A patch of hydrophobic side chains on β-strands, mixed with aspartates and glutamates, poses a double problem: a binder has to cover the nonpolar surface while accommodating carboxylates that are costly to take out of water. This site belongs to a DUF1861 family protein from Enterococcus gallinarum, and the binder is a nanobody. All structures and binding changes here come from computation on predicted interfaces, not from measurement.

Target sequence: MATLSEAKKIFEGPWGMKDLRLKQLSSGEILVLTRPQGSKGGRGKIGATIVHALSDLTIEIITEAPLLSDQFCESEWGGGNEIHEIDGDIWVLGHIANFDDQGNRHYYAMVFCLERNQFAMTQAKIIAERNDFQQGPMKRPDLEDVVFSGGLHIYEDHIVLYAGISDAGAQKIKLENPFR

Starting nanobody: QVQLVESGGGSVQAGGSLRLSCAASGSISSILVYGWFRQAPGKEREGVAALDTEDGKTYYANSVKGRFTVSLDNAKNTVYLQMNSLKPEDTALYYCAASNFWRKGSLAARFFSYWGQGTQVTVSA

Computed backbone of the complex, before any changes:
């Protein structure tokens, strides 16, 4: 394995982890985010582990990465979408989702700070919801309130969030910096 | 997981006061927000008040602003709702709620993960 992209492809194969995220930290270590489903993660939960080098990754390490403590309650699901190291802290752009009583899906863009010693989700913040974006098409009425985080760019005094909207299009918006 | 247990409900005449309590236990160190909600018969659950645990700021529904105060006693891990100048329209089942996730300033129930079983408040004319 020569690169993080090549490792992601190898470990996401037919028997691998869907939605794997890898990031080399300033320490040289590799942060691994997982998104197990089914018996371990239900509709989707976030797991994490750290390895010393890319060559240390194995299917067993990825499979056994512990879930972040206290991340989602039973009725909630989500995932990590993009990893950012900011001033020595590990921040994750992700999403959190639930159903309302009428069966409509609600997806919100969120960020959280990963506490790396105990693998805990901290300082979680919902940073965007559907009403922050321009009106537009929806795939189905029950998907109207869906914001699926794609990525973000960090600028000196703001961020730009890229997201899928209502499962029917993509938009970007400017937001205040959520990392302080 | 987080457990929330409300107490302090009861009956009171219009103009009176009650203080609701909500004892929080479990994995509470990461709670970002505590909130109070209410549901009157035949109506949808509505947000009443919220307290941001990081900066201590409080938020209120317009119908209760100036009359209700939310507060947190960190030593007891207990959230309070002080309700003054009560009106018959304040009659409802009151719920304590909390979340590790919140859109700051929102009183929308969908942003709250953990819920108590509720305590009844009845205000007679």
């Amino acid at each position: 394995m020569a690169t993080l992209s090549e490792a992601k492809k190898i470990f996401e194969g037919p028997w691998g982890m869907k939605d794997l995220r890898l990031k080399q930290l300033s320490s040289g270590e590799i942060l691994v985010l997982t998104r197990p489903q089914g018996s371990k993660g239900g509709r989707g939960k976030i797991g994490a582990t750290i390895v010393h080098a890319l060559s240390d990754l194995t299917i067993e390490i990825i499979t056994e990465a512990p879930l972040l403590s206290d991340q989602f309650c039973e009725s909630e699901w989500g995932g990590g979408n993009e990893i950012h190291e900011i001033d020595g802290d590990i921040w994750v752009l992700g999403h959190i989702a639930n159903f309302d009583d009428q069966g409509n899906r609600h997806y919100y863009a969120m960020v959280f700070c990963l506490e790396r010693n105990q693998f805990a989700m901290t300082q979680a913040k919902i940073i965007a919801e559907r009403n922050d974006f321009q009106q537009g098409p929806m795939k189905r009425p029950d998907l109207e309130d869906v914001v699926f985080s794609g990525g973000l760019h960090i600028y000196e005094d703001h961020i730009v969030l890229y997201a899928g909207i209502s499962d029917a299009g993509a938009q970007k918006i400017k937001l205040e910096n959520p990392f302080r | 997981q987080v457990q929330l247990v409300e107490s302090g409900g009861g009956s009171v005449q219009a103009g009176g006061s009650l203080r609701l309590s909500c004892a929080a236990s479990g994995s509470i160190s990461s709670i970002l927000v505590y909130g109070w909600f209410r549901q009157a018969p035949g109506k949808e659950r509505e947000g009443v008040a919220a307290l941001d645990t990081e900066d201590g700021k409080t938020y209120y529904a317009n119908s209760v602003k100036g009359r209700f105060t939310v507060s947190l006693d960190n030593a007891k891990n207990t959230v309070y709702l002080q309700m003054n100048s009560l009106k018959p329209e304040d009659t409802a089942l009151y719920y304590c709620a909390a979340s590790n996730f919140w859109r700051k300033g929102s009183l929308a129930a969908r942003f709250f993960s953990y819920w108590g079983q509720g305590t009844q408040v009845t205000v007679s004319a």

Numbering runs sequentially along each chain and follows no antibody scheme. Each mutant is made from, and compared with, the best design so far, called the reference. At first this is the starting nanobody, which meets the target through CDR3.

S113T adds a methyl group to CDR3's Ser113, which lies against target Cys73 and hydrogen-bonds to target Glu76. Per the model, binding moves downward relative to the reference. Threonine keeps both contacts, but binder Tyr114 leaves Cys73 and binder Arg110 loses its backbone hydrogen bond to target Asn98. The branched side chain may disturb how the surrounding loop sits.

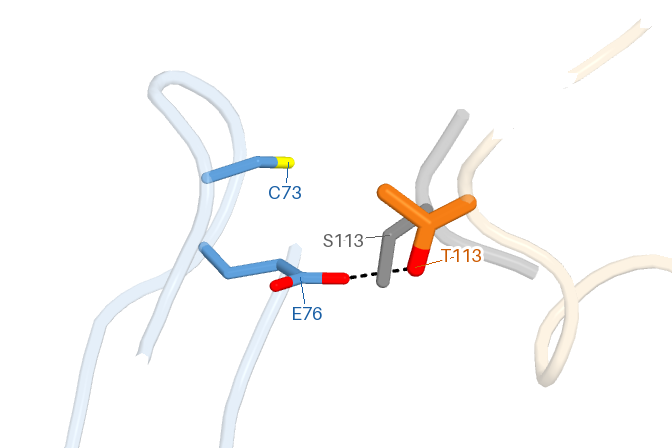
S113T beside target Cys73 and Glu76, with the old side chain in gray, the new one in orange and target residues in blue. Each close-up shows one of several predicted models, with close polar atoms joined by dashes; some don't hold up in repeat predictions, and the text doesn't count them.

A108K replaces a CDR3 alanine that has no steady contact with the target. Scoring places its predicted binding above the reference, and it is carried forward. Lys108 forms a salt bridge with target Glu129. Binder Arg110 gives up its own bridge to Glu129 and its hydrogen bond to target Tyr108 and now rests against target Asp100, while binder Phe111 gains contact with Glu129. An added positive charge probably suits this acidic edge.

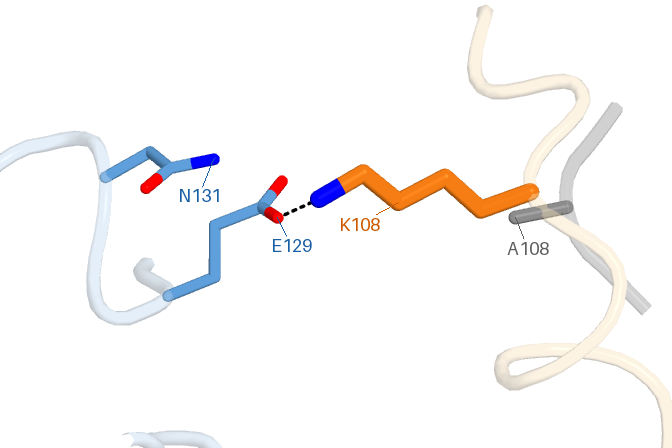
A108K with target Glu129 and Asn131.

F111L alters CDR3's Phe111, whose ring lies against target Tyr108, Ile126 and Glu129. As modeled, the replacement appears to leave binding about the same, and the reference keeps phenylalanine. Leucine still covers Tyr108 and Ile126, though not Glu129, which suggests that nonpolar bulk matters more here than aromaticity.

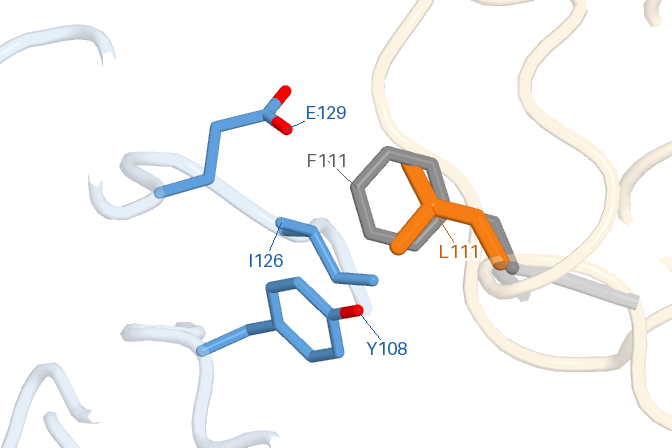
F111L with target Tyr108, Ile126 and Glu129.

R110S shortens CDR3's Arg110, which stretches along target Asp100, His106 and Tyr108. Predicted binding moves downward. Serine touches Tyr108, hydrogen-bonds to it and makes a backbone hydrogen bond to target Asn98, while binder Lys108 gains a salt bridge with target Asp145. These gains apparently fail to offset the lost packing on Asp100 and His106 and the departure of binder Ser30 from target Asp70.

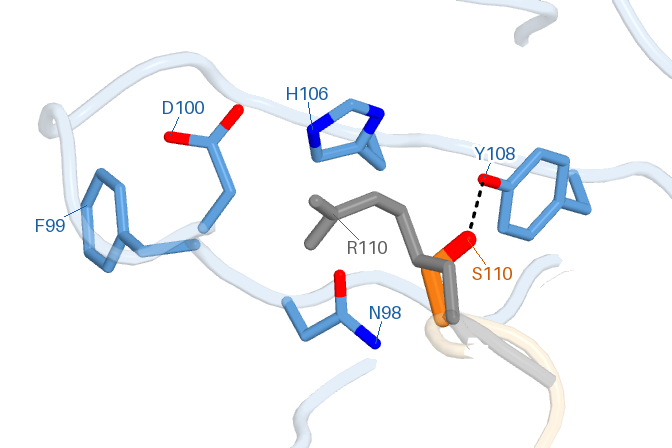
R110S with target Asn98, Asp100, His106 and Tyr108.

R110K keeps the positive charge of the same arginine but changes the shape presented to target Asp100, His106 and Tyr108. The model places it below the reference. Lysine retains Tyr108 and forms salt bridges with target Glu129 and Asp145, leaving Asp100 and His106 behind. Charge alone seems insufficient, perhaps because arginine's flat guanidinium offers a packing surface that an amine lacks.

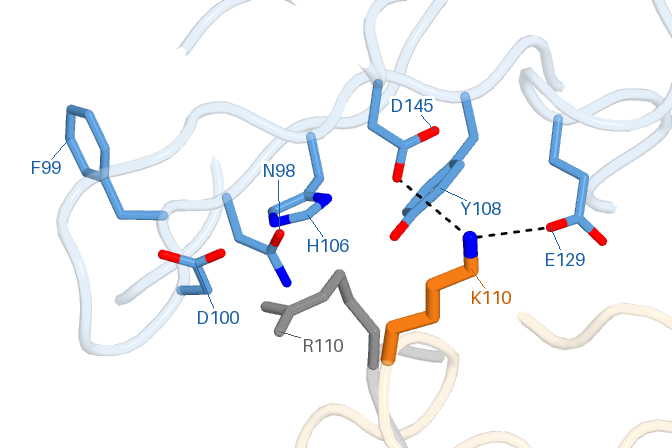
R110K with target Asp100, His106, Tyr108, Glu129 and Asp145.

R110Q puts a neutral amide where that arginine meets target Asp100, His106 and Tyr108. In the model it appears to impair binding severely. Glutamine touches and hydrogen-bonds to Tyr108 alone. Losing both charge and reach is a plausible cost, although the contacts do not fully explain why it fares worse than serine.

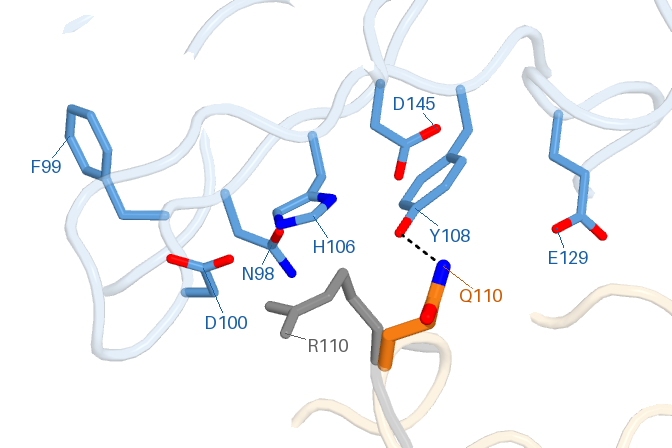
R110Q with target Asn98, Asp100, His106 and Tyr108.

S30I changes CDR1's Ser30, which sits against target Asp70 and hydrogen-bonds to it. Computed binding falls sharply relative to the reference. Isoleucine finds no steady partner, and the nanobody shifts on the target. Binder Trp102 loses its backbone pairing with target Ile126, binder Arg103 its salt bridge with target Glu129, and binder Arg110 its contact with target Asp100. This wider disruption probably accounts for much of the drop.

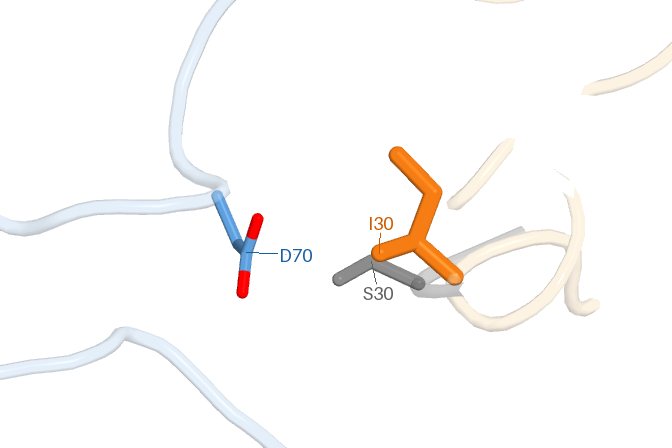
S30I with target Asp70.

F101N replaces CDR3's Phe101, whose ring sits among target Gln71, Phe72, Ile96, Met110, Met121, Ala124 and Ile126. Scoring puts its predicted binding far below the reference. The model cannot place this mutant on the target with confidence, so no new contacts can be described. A small polar amide is likely a poor filling for this largely hydrophobic pocket, where the ring seems to anchor the loop.

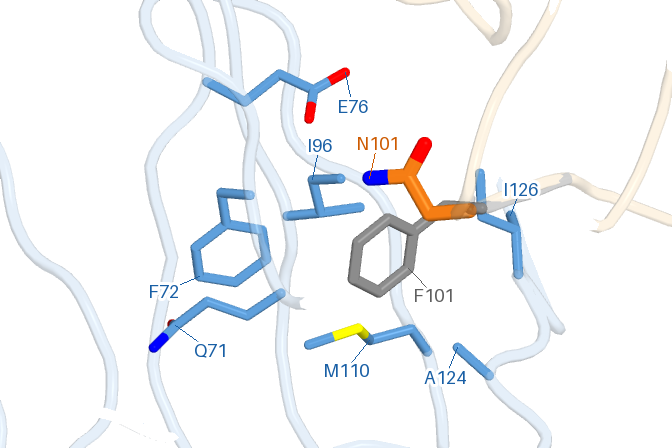
F101N laid onto the earlier design's pose, with target Phe72, Ile96, Met110, Ala124 and Ile126.

Y114L exchanges CDR3's Tyr114, which rests on target Cys73, for a smaller aliphatic residue. The modeled replacement appears to impair binding. Leucine still touches Cys73, and binder Asn100 gains a hydrogen bond to the backbone of target Gln71. However, binder Ser113 and Arg110 lose their packing on target Cys73 and Asp100, respectively, and binder Ser30 loses its hydrogen bond to target Asp70. Tyrosine may help position these other residues.

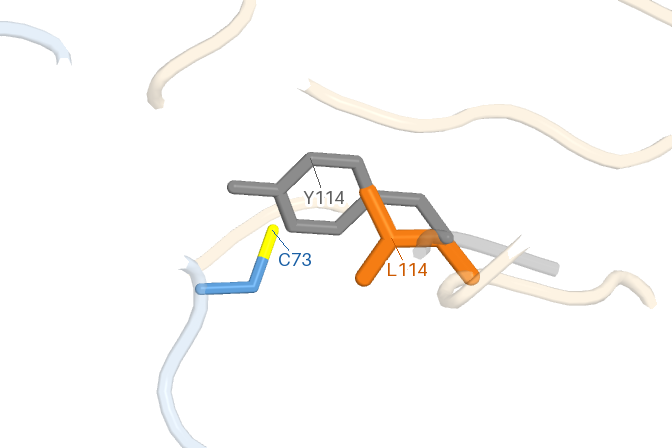
Y114L with target Cys73.

L32Q changes CDR1's Leu32, which only grazes target Ala124. Per the model, binding moves upward, and the replacement joins A108K in the reference. Gln32 lies against target Gln123, and binder Arg103 gains contact with target Ile127. A longer, polar side chain probably suits this polar loop residue better than leucine does, although no hydrogen bond between the glutamines is seen.

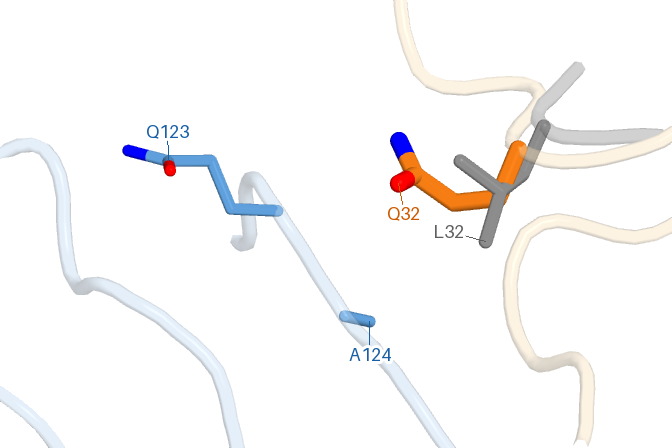
L32Q with target Gln123 and Ala124.

S113N puts an amide in place of the hydroxyl of binder Ser113, the partner of target Cys73 and Glu76. The prediction places it far below the reference. Asparagine keeps both contacts, but binder Ser30 loses its hydrogen bond to target Asp70, and binder Gln32 leaves target Gln123. Binder Asn100 also switches its hydrogen bond from the backbone of Asp70 to that of target Gln71. The extra bulk seems to be accommodated at the expense of CDR1.

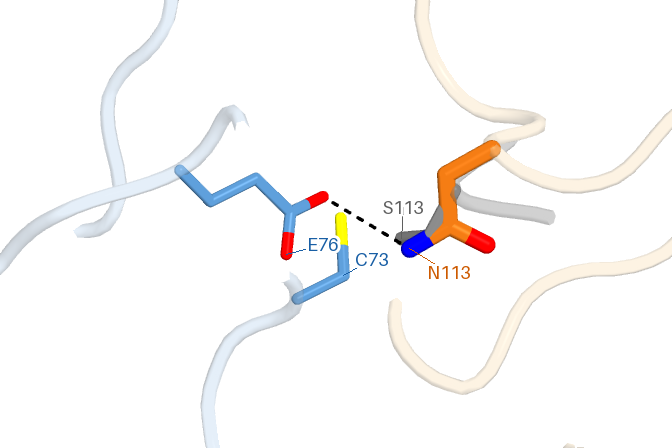
S113N with target Cys73 and Glu76.

S113T is now made in the L32Q/A108K reference, where the serine still touches target Cys73 and hydrogen-bonds to target Glu76. As modeled, it appears to impair binding greatly. Threonine again preserves both contacts while binder Tyr114 comes off Cys73. There seems to be little room for anything larger than serine, but the contacts do not explain the heavier penalty in this background.

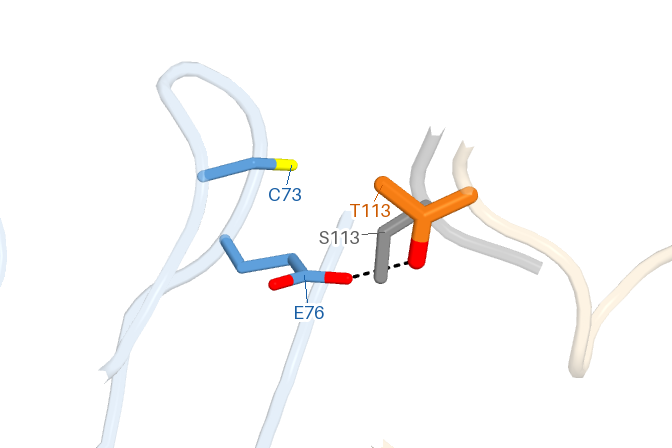
S113T in the L32Q/A108K background, with target Cys73 and Glu76.

N100A trims CDR3's Asn100, which hydrogen-bonds to the backbone of target Asp70. Predicted binding moves neither up nor down to any clear degree, so the reference stands. Alanine only brushes target Ala124, and binder Ser30 also loses its hydrogen bond to Asp70. These bonds may bring little net benefit, as is common where water can take their place.

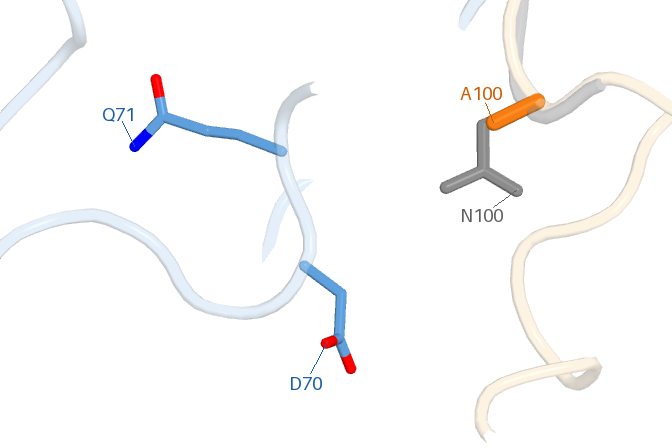
N100A with target Asp70 and Gln71.

N100K brings a positive charge to the same position, where asparagine bonds to the backbone of target Asp70. The model scores it about level with the reference, and it is not carried forward. Lysine keeps that bond and adds a salt bridge with Asp70, while binder Ser30 loses its hydrogen bond to the same residue. One polar interaction may simply be traded for another.

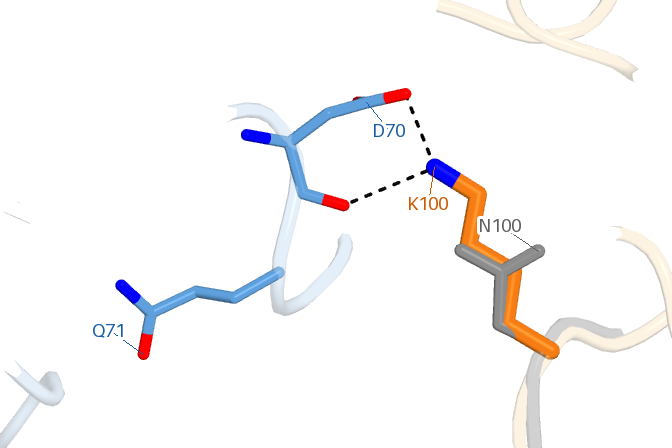
N100K with target Asp70 and Gln71.

S30Y enlarges binder Ser30, which in this reference touches target Asp70 and hydrogen-bonds both to it and to the backbone of target Met121. Modeled binding appears essentially unaffected, and serine stays. Tyrosine lies against target Ala120 and Thr122 instead, and this new packing plausibly makes up for the contacts surrendered.

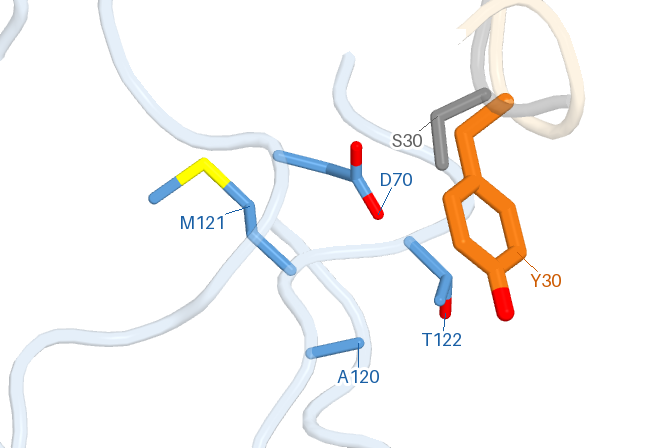
S30Y with target Asp70, Ala120, Met121 and Thr122.

F111Y adds a hydroxyl to binder Phe111, the ring that meets target Tyr108, Ile126 and Glu129. Per the model, binding moves downward. Tyrosine keeps the packing on Tyr108 and Ile126 and now hydrogen-bonds to Glu129. The new bond may not repay the cost of taking the hydroxyl out of water.

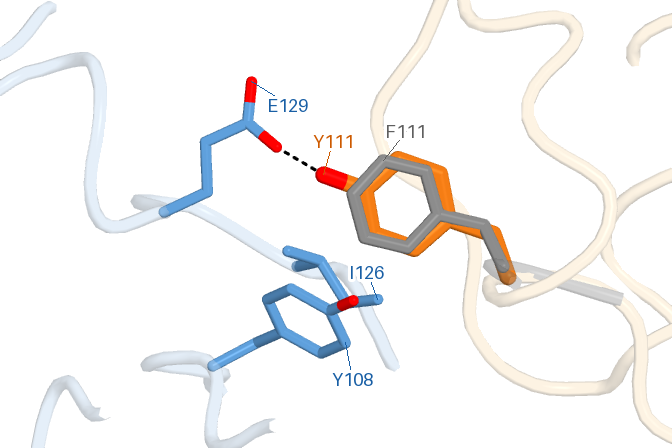
F111Y with target Tyr108, Ile126 and Glu129.

F111R sets a charged side chain where that phenylalanine contacts target Tyr108, Ile126 and Glu129. Its computed binding ranks below the reference. Arginine touches and hydrogen-bonds to Tyr108 and forms a salt bridge with Glu129, but no longer covers Ile126. Together with the leucine and tyrosine mutants, this suggests a preference for a wholly nonpolar side chain, despite the nearby carboxylate.

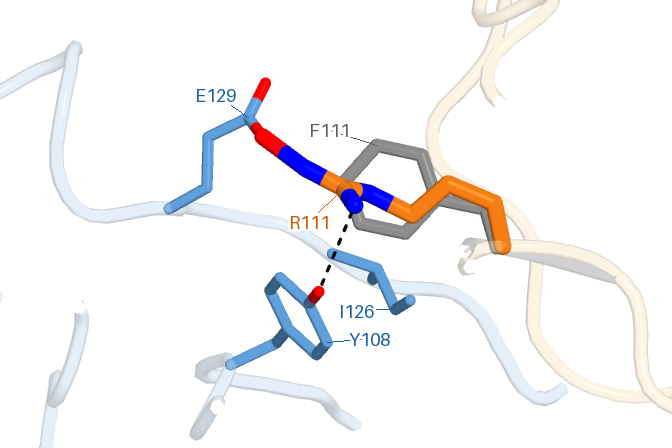
F111R with target Tyr108, Ile126 and Glu129.

S30I is made with Gln32 now present in the binder, replacing the serine that contacts target Asp70 and the backbone of target Met121. In the model it appears to impair binding, though less severely than before. Isoleucine rests against Asp70 but makes neither hydrogen bond. It probably suffers from putting hydrocarbon beside a carboxylate without the alternative packing that tyrosine finds.

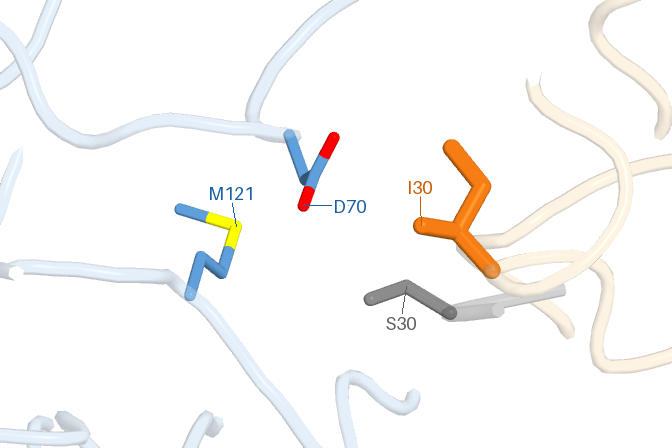
S30I with target Asp70 and Met121.

The best design overall is L32Q/A108K. Its predicted binding is far better than that of the starting nanobody, and its interface is modeled with confidence.

Final sequence: QVQLVESGGGSVQAGGSLRLSCAASGSISSIQVYGWFRQAPGKEREGVAALDTEDGKTYYANSVKGRFTVSLDNAKNTVYLQMNSLKPEDTALYYCAASNFWRKGSLKARFFSYWGQGTQVTVSA

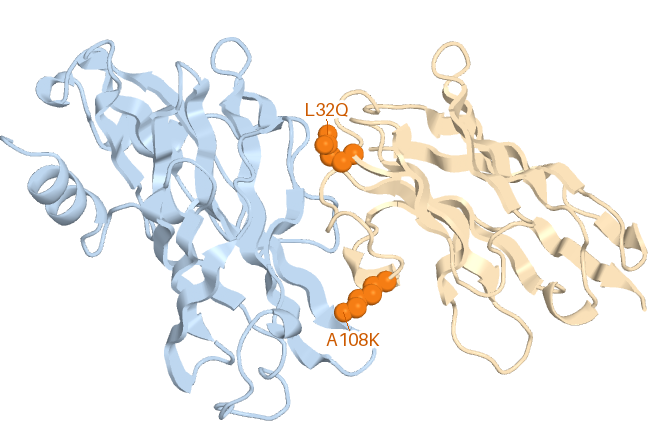
The whole final complex, with the target in pale blue, the binder in pale orange and the side chains changed by L32Q/A108K as orange spheres.

The predictions favor a binder whose CDR3 covers the hydrophobic center, with Phe101 in the pocket around target Phe72, Ile96 and Met110, and a nonpolar residue at binder position 111, phenylalanine or leucine, over target Tyr108 and Ile126. At the acidic edge they favor binder Lys108 facing target Glu129, along with arginine at binder position 110 to span target Asp100, His106 and Tyr108. Binder Trp102 pairs with the backbone of target Ile126, and binder Arg103 bridges target Glu129 and Asp132, though neither is tested by replacement. Near target Cys73, the preferred binder residues are the small Ser113 and the aromatic Tyr114. In CDR1 the model favors glutamine at 32 and accepts serine or tyrosine at 30, while CDR3 position 100 tolerates asparagine, alanine or lysine.

The same predictions argue against a small polar residue at binder position 101, polar groups at 111, shorter side chains at 110, extra bulk at 113, leucine at 114 and isoleucine at 30. An added hydrogen bond or salt bridge is no guarantee of better predicted binding, particularly when existing packing is given up to make it.